# Side-chain swaps in a minibinder against an archaeal ParB/Sulfiredoxin domain-containing protein

The surface that the binder covers on its target, an archaeal ParB/Sulfiredoxin domain-containing protein, spans helices and loops. It is rich in lysine, with acidic and hydrophobic side chains in between.

Target sequence: MPLDKGMEIVLIEMEKLLPHEEIKQKNLTKLIDLVKKRGGLYDPILVDRETKTLLDGHHRYNTALHLGLKFIPGIEVDYLEDESIQVESWPGKEKMKITKQSVLSMAKSGNLFPPKTSKHSISTEYPKQFFSLEELS

Starting minibinder, 83 residues: QPRLRLEGLSPREALEEVTRRLTAEIRANAGNPELAELFAVTLAYDREYFGERDAALRAGTDADADDDLSGLSEDDKRAIRQQ

Predicted complex (target, then binder):
């Protein structure tokens, strides 16, 4: 059955999202400062439609969390079935044996992989759109 | 809640671990806005404090000069580098 790839940006409730990976605090601090100065978010996060697992955009997610936003712009995908998305371990984390299922399991557990553990390769270009902090509140 | 594991860490590493844990606690306490606000203020205060001292200490080392802003989008990386 062909999969319907939605290429639309939706505003996702922050409360529903399940992260799977820790951020690097230094980079998070820099992003928070940028977003506050710019007044909004530009690149959508990538989310598994079924589980609301955050696939890509953990620093943007944590920025939104820090700023107390209710919504974050994202693109929902059918992660397990989406052939344009592949995942592997970053160099130096090969013992973690990362798969799509292990990403989903980690998110469901409420725990997080160490920073830079899962490496997603995405062959599809996704749209971008600016949303102000006011729109995301 | 997992206990903090600070043994064997440098002071900088220890503070980074505490900050990481505070961020996780904000997530875990999303249903309690008073705690979420307290944690967010603590994180902002920590950044401000270390911004001043970190600049002075970095004059002696350049360990993160090649940080690629990993985890950020290419657009956000570009915007940060242009500031």
């Amino acid at each position: 059955m062909p999969l319907d790839k939605g290429m639309e940006i939706v505003l996702i409730e922050m409360e529903k999202l399940l992260p799977h990976e820790e951020i690097k605090q230094k980079n998070l601090t820099k992003l928070i400062d940028l977003v506050k100065k710019r007044g909004g978010l530009y690149d959508p996060i990538l989310v598994d439609r079924e589980t609301k697992t955050l696939l890509d955009g953990h620093h943007r997610y944590n920025t939104a969390l820090h700023l107390g936003l209710k919504f974050i712009p994202g693109i929902e995908v059918d992660y397990l079935e989406d052939e344009s998305i592949q995942v592997e371990s970053w160099p130096g984390k090969e013992k973690m044996k990362i798969t799509k299922q292990s990403v989903l399991s980690m998110a469901k557990s409420g725990n997080l992989f160490p920073p830079k553990t899962s490496k997603h390769s995405i062959s599809t270009e996704y749209p971008k759109q600016f949303f102000s902090l006011e729109e995301l509140s | 809640q997992p206990r903090l594991r600070l043994e064997g860490l440098s002071p900088r590493e220890a503070l980074e671990e505490v900050t990481r844990r505070l961020t996780a606690e904000i997530r875990a306490n999303a249903g309690n806005p008073e705690l979420a606000e307290l944690f967010a203020v603590t994180l902002a205060y920590d950044r401000e404090y270390f911004g001043e001292r970190d600049a002075a200490l970095r004059a002696g080392t350049d360990a993160d000069a090649d940080d690629d802003l990993s985890g950020l989008s290419e657009d956000d990386k570009r915007a940060i580098r242009q500031q």

All structures and binding outcomes described here are computed predictions, not experimental measurements. Each design is built from, and compared with, the best sequence so far, called the parent.

## 1. p.Ser73Arg

Binder Ser73 lies in a loop. Its contacts are unknown, because the starting binder cannot be placed reliably on the target. The swap ranks worse. Placement stays uncertain, so no contact explains the drop.

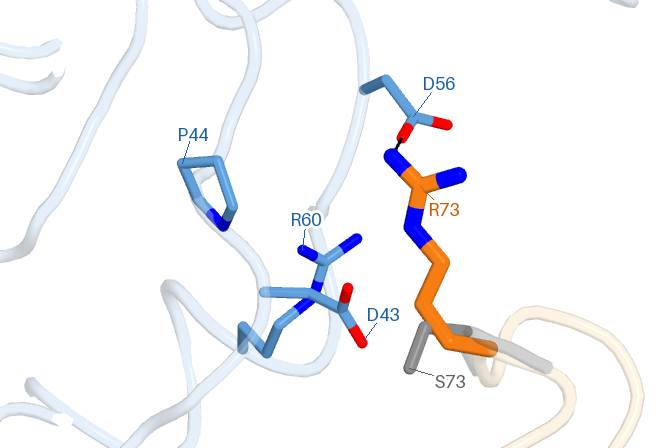
The p.Ser73Arg swap, old side chain in gray and new in orange, with target Asp43, Pro44, Asp56 and Arg60 in blue. Each close-up shows one of several predicted models, with close polar atoms joined by dashes; the text goes by what most predictions agree on, which may be fewer bonds.

## 2. p.Leu69Val

Binder Leu69, a loop residue with no assignable partner, becomes the shorter, β-branched valine. Predicted binding is reduced. No dependable complex emerges, though leucine's shape may suit the loop better.

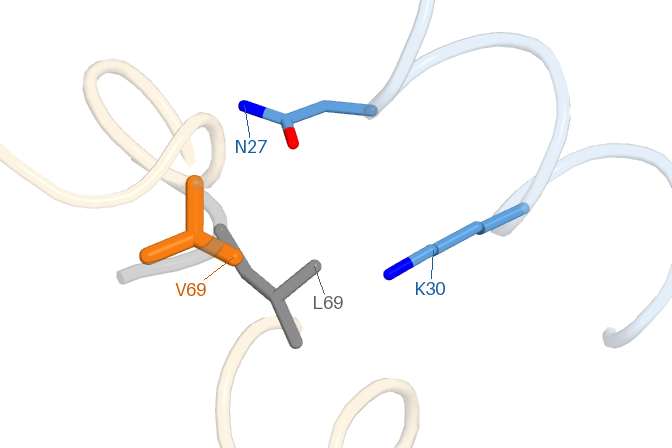
The p.Leu69Val swap with target Asn27 and Lys30.

## 3. p.Arg47Ala + p.Ser70Asp + p.Asp75Ser

These swaps remove charges from binder helices 2 and 3 and add one to the loop between them, all at sites with unknown contacts. Predicted binding is essentially unchanged, and the parent is kept. The interface remains undefined, and the swaps could be neutral or cancel out.

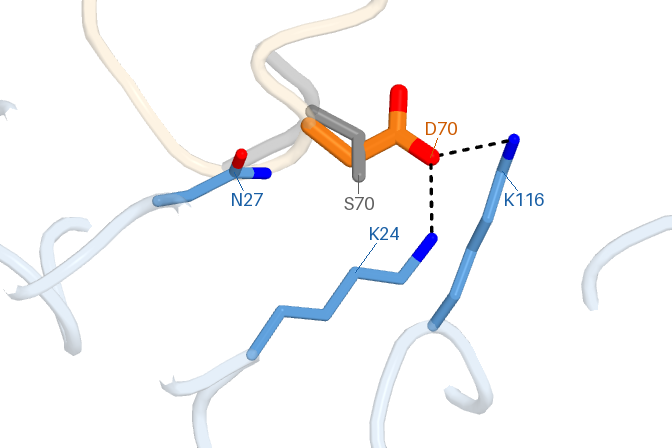
The p.Ser70Asp swap with target Lys24, Asn27 and Lys116.

## 4. p.Leu69Phe + p.Ser70Ala + p.Lys77Gln

The binder loop gains an aromatic ring and loses a hydroxyl, while helix 3 loses a positive charge. None of the old residues has established contacts. The calculation disfavors the design, and offers no trustworthy geometry to show why.

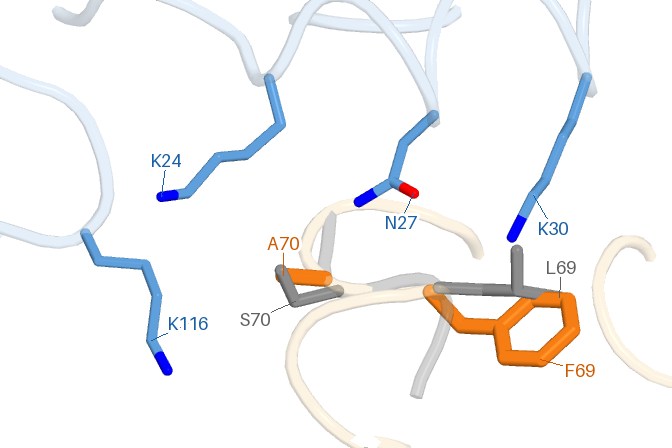
The p.Leu69Phe + p.Ser70Ala swaps with target Lys24, Asn27, Lys30 and Lys116.

## 5. p.Asp76His

Histidine replaces Asp76 in binder helix 3, whose partners are likewise undetermined. The design is predicted to bind more weakly. Its position is unresolved, so a lost attraction to the basic target surface is only a possibility.

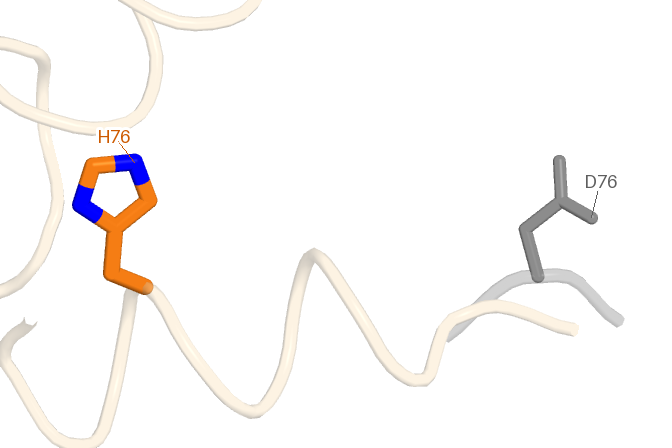
The p.Asp76His swap, with the parent overlaid on the new pose and no target residue close enough to draw.

## 6. p.Arg3Gln + p.Val41Tyr + p.Ile80Leu

The swaps fall in the binder's N-terminal loop, helix 2 and helix 3, where the old residues have no known partners. Predicted binding is greatly improved, and this design becomes the parent.

The binder now takes a defined position. Its Gln3 rests against target Gly110, Tyr41 against target Lys95 and Met96, and Leu80 against target Lys30 and Leu34. Tyrosine and leucine offer nonpolar surface to methionine, leucine and the hydrocarbon stems of lysines, and both generally suit helices better than β-branched valine. Such effects may contribute, but the gain cannot be assigned to one swap.

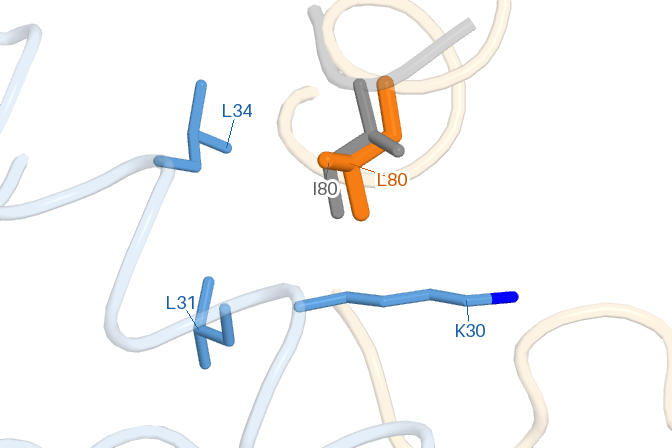
The p.Ile80Leu swap with target Lys30, Leu31 and Leu34.

## 7. p.Leu35Phe + p.Asp67Glu + p.Ser73Val

Leu35 in binder helix 2 only grazes target Ser105. In the binder loop, Asp67 forms a salt bridge with target Lys24 and a hydrogen bond to Asn27, while Ser73 hydrogen-bonds to target Asp43. The design ranks far worse and loses its defined placement. Valine cannot replace the serine hydroxyl, and the longer glutamate may misplace its charge, although these effects are not separated.

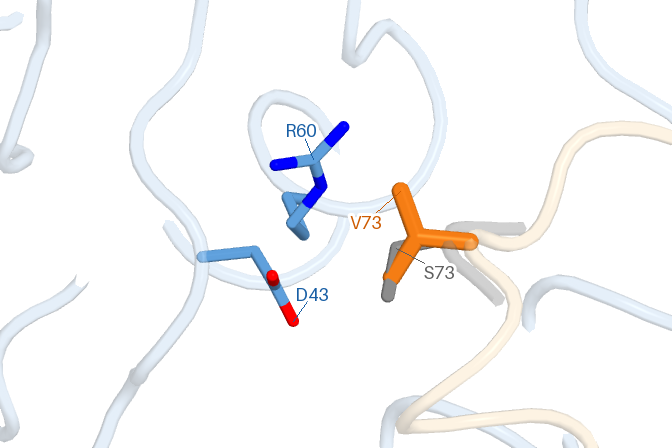
The p.Ser73Val swap with target Asp43 and Arg60.

## 8. p.Tyr45Leu

Tyr45 in binder helix 2 lies against target Gly92, Lys93, Met96 and Pro114, and hydrogen-bonds to the Gly92 backbone. The swap is predicted to destabilize the complex severely. The binder sits differently, and Leu45 finds no lasting partner. Leucine probably lacks the reach and broad face needed to span these target loops.

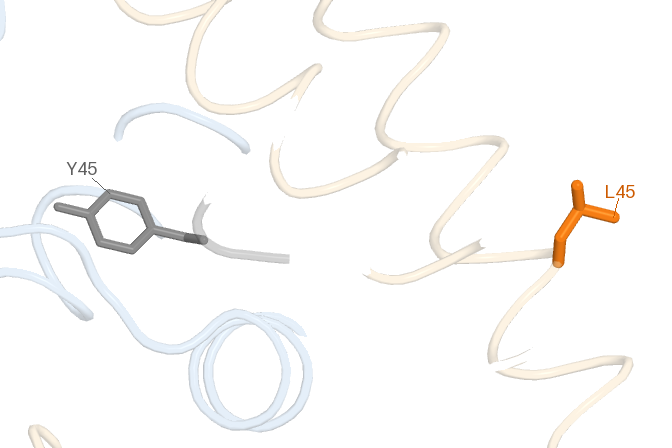
The p.Tyr45Leu swap, with the parent overlaid on the new pose and no target residue within drawing range.

## 9. p.Tyr41Phe + p.Leu69Phe + p.Ser70Ala

Binder Tyr41 contacts target Lys95 and Met96, Leu69 brushes target Asn27 and Lys30, and the Ser70 backbone hydrogen-bonds to Asn27. Predicted binding is sharply reduced, and no reliable arrangement remains. Alanine could keep a backbone bond, so the missing tyrosine hydroxyl or a reshaped loop may be responsible.

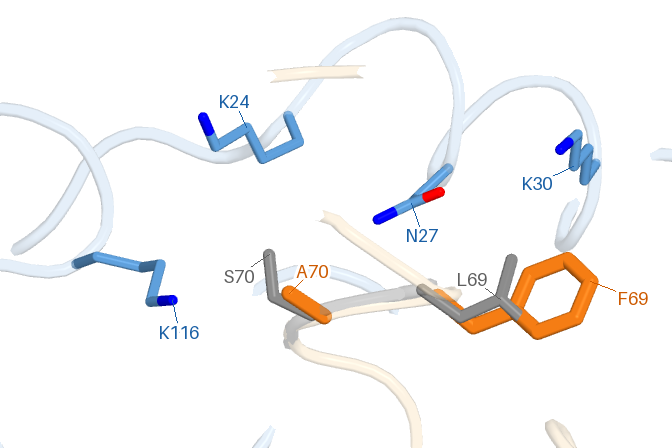
The p.Leu69Phe + p.Ser70Ala swaps beside target Lys24, Asn27, Lys30 and Lys116.

## 10. p.Leu69Asp

A carboxylate replaces binder Leu69, which has only marginal contact with target Asn27 and Lys30. The design is predicted to bind much more weakly, and its placement becomes uncertain. So slight a contact does not explain the loss. Leucine may instead help organize the binder's own loop.

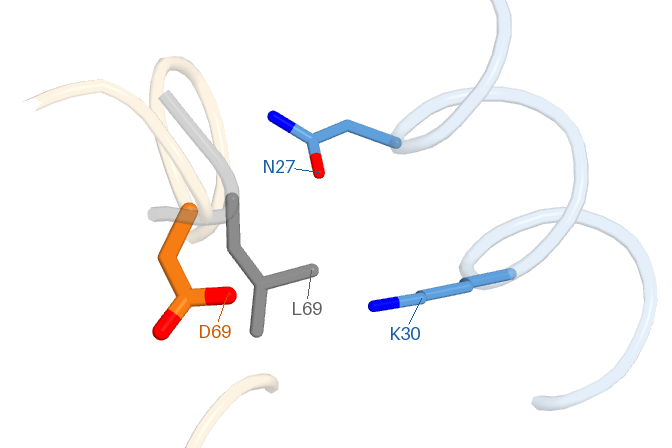
The p.Leu69Asp swap with target Asn27 and Lys30.

## 11. p.Tyr41Ile

This swap changes only binder Tyr41, the helix 2 partner of target Lys95 and Met96. It is strongly disfavored by the calculation, leaving no credible interface. Like the original valine, isoleucine is short and β-branched, which suggests that this position needs reach more than hydrophobicity alone.

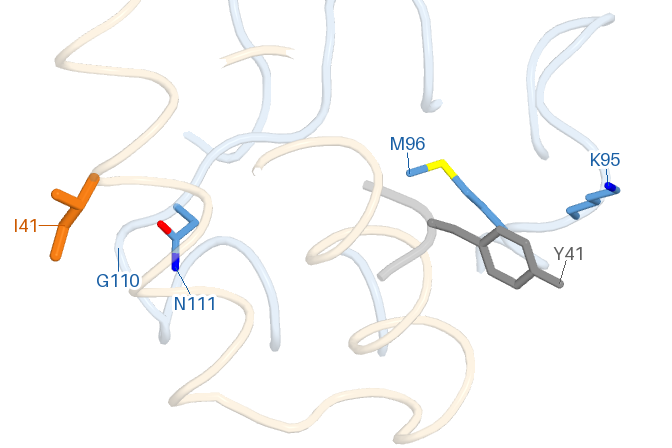
The p.Tyr41Ile variant overlaid on the parent's pose, with target Lys95, Met96, Gly110 and Asn111.

## 12. p.Ala28Arg

Ala28 in binder helix 1 has no persistent contact with the target. With arginine there, the design ranks far worse and cannot be positioned with confidence. Interface contacts give no explanation, but a long, charged side chain might disturb the binder's fold.

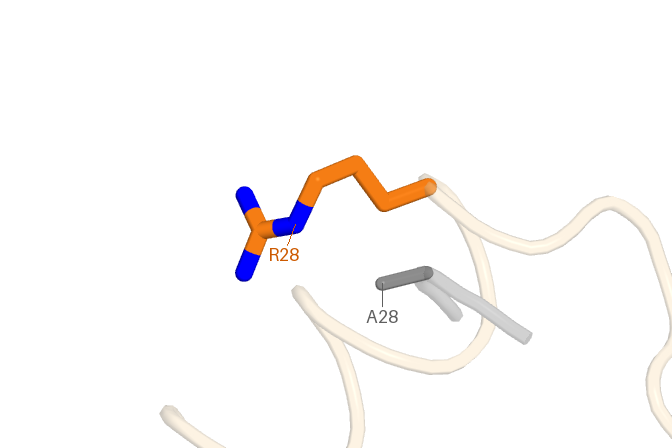
The p.Ala28Arg variant overlaid on the parent's pose, with no target residue near enough to show.

## 13. p.Leu69Glu

Binder Leu69, at the fringe of target Asn27 and Lys30, becomes glutamate, one methylene longer than aspartate. Predicted binding is greatly reduced, and the complex is again ill-defined. Together with the valine and aspartate results, this suggests that both the shape and the nonpolar character of leucine matter.

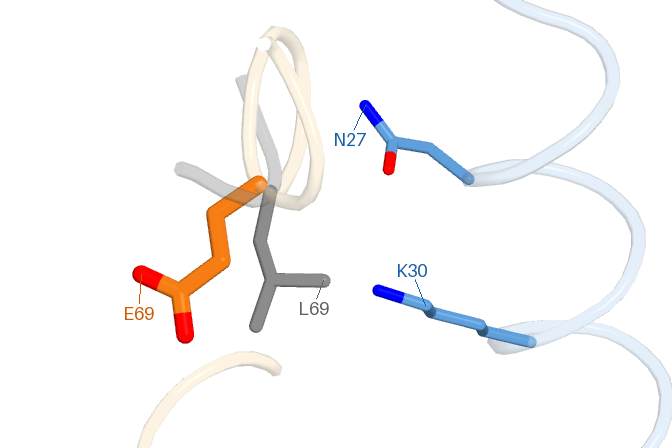
The p.Leu69Glu swap with target Asn27 and Lys30.

## 14. p.Asp46Gln

Asp46 in binder helix 2 sits against target Pro114, and the swap substitutes a longer, neutral amide. The design is predicted to bind more tightly and becomes the parent.

Gln46 keeps the proline contact and hydrogen-bonds to target Glu22 and the Leu112 backbone. The likely reason is that glutamine can donate hydrogen bonds, whereas aspartate would tend to repel Glu22. Elsewhere, binder Gln3 and Arg21 gain hydrogen bonds to the target Gly110 backbone, and binder Leu4 meets Leu112. In exchange, binder Thr42 leaves target Met96, and Tyr45 loses its Gly92 hydrogen bond and Pro114 contact.

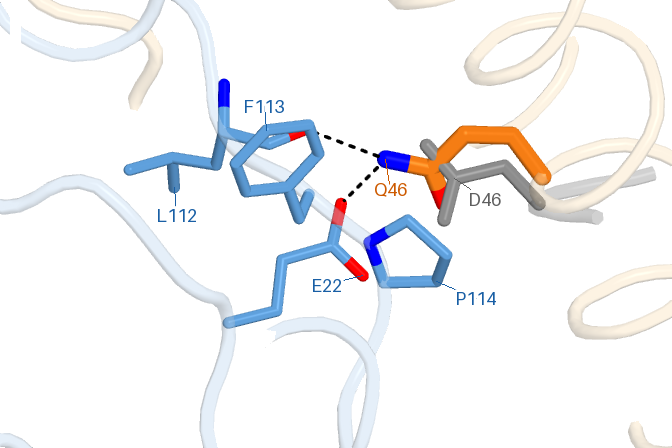
The p.Asp46Gln swap with target Glu22, Leu112, Phe113 and Pro114.

## 15. p.Gln3Arg + p.Leu6Lys + p.Tyr41Lys

Binder Gln3 touches target Pro19 and bonds to the Gly110 backbone, nearby Leu6 rests on target Glu22, and Tyr41 covers target Lys95 and Met96. The design ranks worse.

Arg3 only skims Gly110, Lys6 has no stable partner, and binder Gln1 and Leu4 lose their hold on target Ser109, Gly110 and Leu112. The long Lys41 keeps the tyrosine's partners and adds a hydrogen bond to the Lys95 backbone. A loosened N-terminus is therefore the likelier cause, though no swap is isolated.

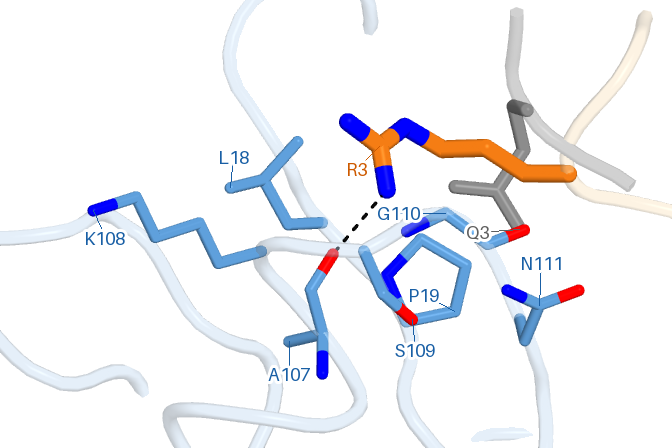
The p.Gln3Arg swap with target residues including Pro19, Ser109, Gly110 and Asn111.

## 16. p.Gln3Tyr + p.Leu38Tyr + p.Phe39Val

Binder Gln3 engages target Pro19 and Gly110. In helix 2, Leu38 contacts target Ser102, Met106 and Phe113, and Phe39 contacts target Met106 and Ser109. The swaps are predicted to destabilize the complex greatly.

Tyr3 meets target Pro19, Tyr61 and Leu112 and hydrogen-bonds to Asn62. Tyr38 trades target Met106 for Met96 and bonds to the Lys97 backbone, while Val39 touches only target Asn111. Binder Leu35 now reaches Met106 and Ser109, but Gln1 and Leu4 lose their bonds to the target backbone. The new contacts apparently fail to offset the altered packing and N-terminal pairing.

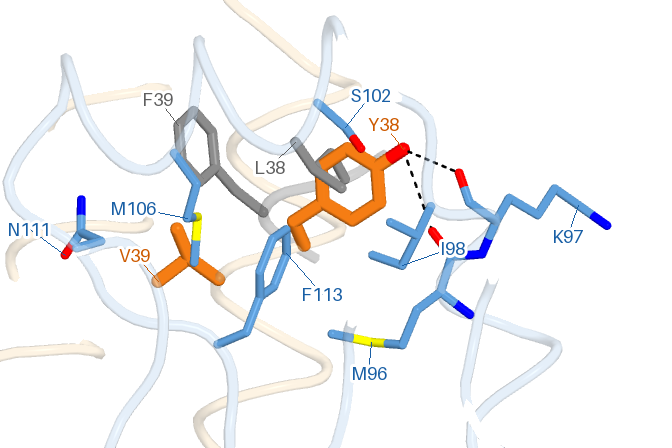
The p.Leu38Tyr + p.Phe39Val swaps with target residues including Met96, Ser102, Met106 and Phe113.

## 17. p.Tyr49Trp + p.Ser73Glu + p.Leu80Asp

Tyr49 in binder helix 2 lies on target Pro114 and Pro115, Ser73 hydrogen-bonds to target Asp43, and Leu80 contacts target Lys30 and Leu34. The design is predicted to bind more weakly.

Trp49 keeps the prolines, reaches target Lys24 and hydrogen-bonds to Glu22. However, Glu73 leaves Asp43 for target His59, Asp80 has no consistent partner, and the binder loop loses contacts with target Lys24, Asn27 and Leu31. Carboxylates near acidic Asp43 and nonpolar Leu34 plausibly outweigh any benefit from tryptophan.

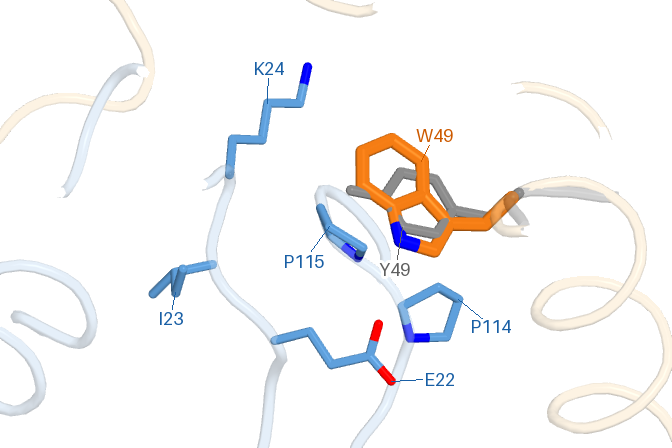
The p.Tyr49Trp swap with target Glu22, Ile23, Lys24, Pro114 and Pro115.

## What the target wants from a binder

Design 14, carrying p.Arg3Gln + p.Val41Tyr + p.Asp46Gln + p.Ile80Leu, is the best overall. It ranks far better than the start, and its interface is predicted with confidence.

Final sequence: QPQLRLEGLSPREALEEVTRRLTAEIRANAGNPELAELFAYTLAYQREYFGERDAALRAGTDADADDDLSGLSEDDKRALRQQ

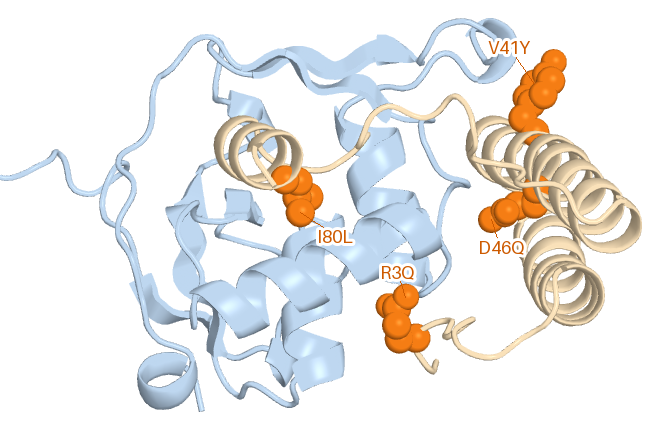
The final complex, with the target in pale blue, the binder in pale orange and side chains that differ from the start as orange spheres.

The predictions favor a binder whose helix 2 carries the central packing. Hydrophobic Leu38 and Phe39 cover the patch around target Met106, a long side chain at 41 and tyrosine at 45 flank target Met96, and an aromatic ring at 49 covers target Pro114 and Pro115. A neutral hydrogen-bond donor at 46 suits target Glu22. Single swaps support the choices at 41, 45 and 46, and also argue for keeping Ala28 and Leu69 despite their minimal contact.

The remaining preferences rest on modelled contacts and combined swaps. They favor Gln3 in an N-terminus paired with the target Gly110 backbone, a small hydroxyl at 73 for target Asp43, and leucine at 80 for target Leu34. Binder aspartates at 62, 64, 67, 75 and 76 complement target Lys24, Lys26, Arg38 and Lys128.

The predictions disfavor short aliphatic residues at binder positions 41 and 45, acids at 46 and 69 and probably at 73 and 80, and swaps that add local contacts while loosening the N-terminus.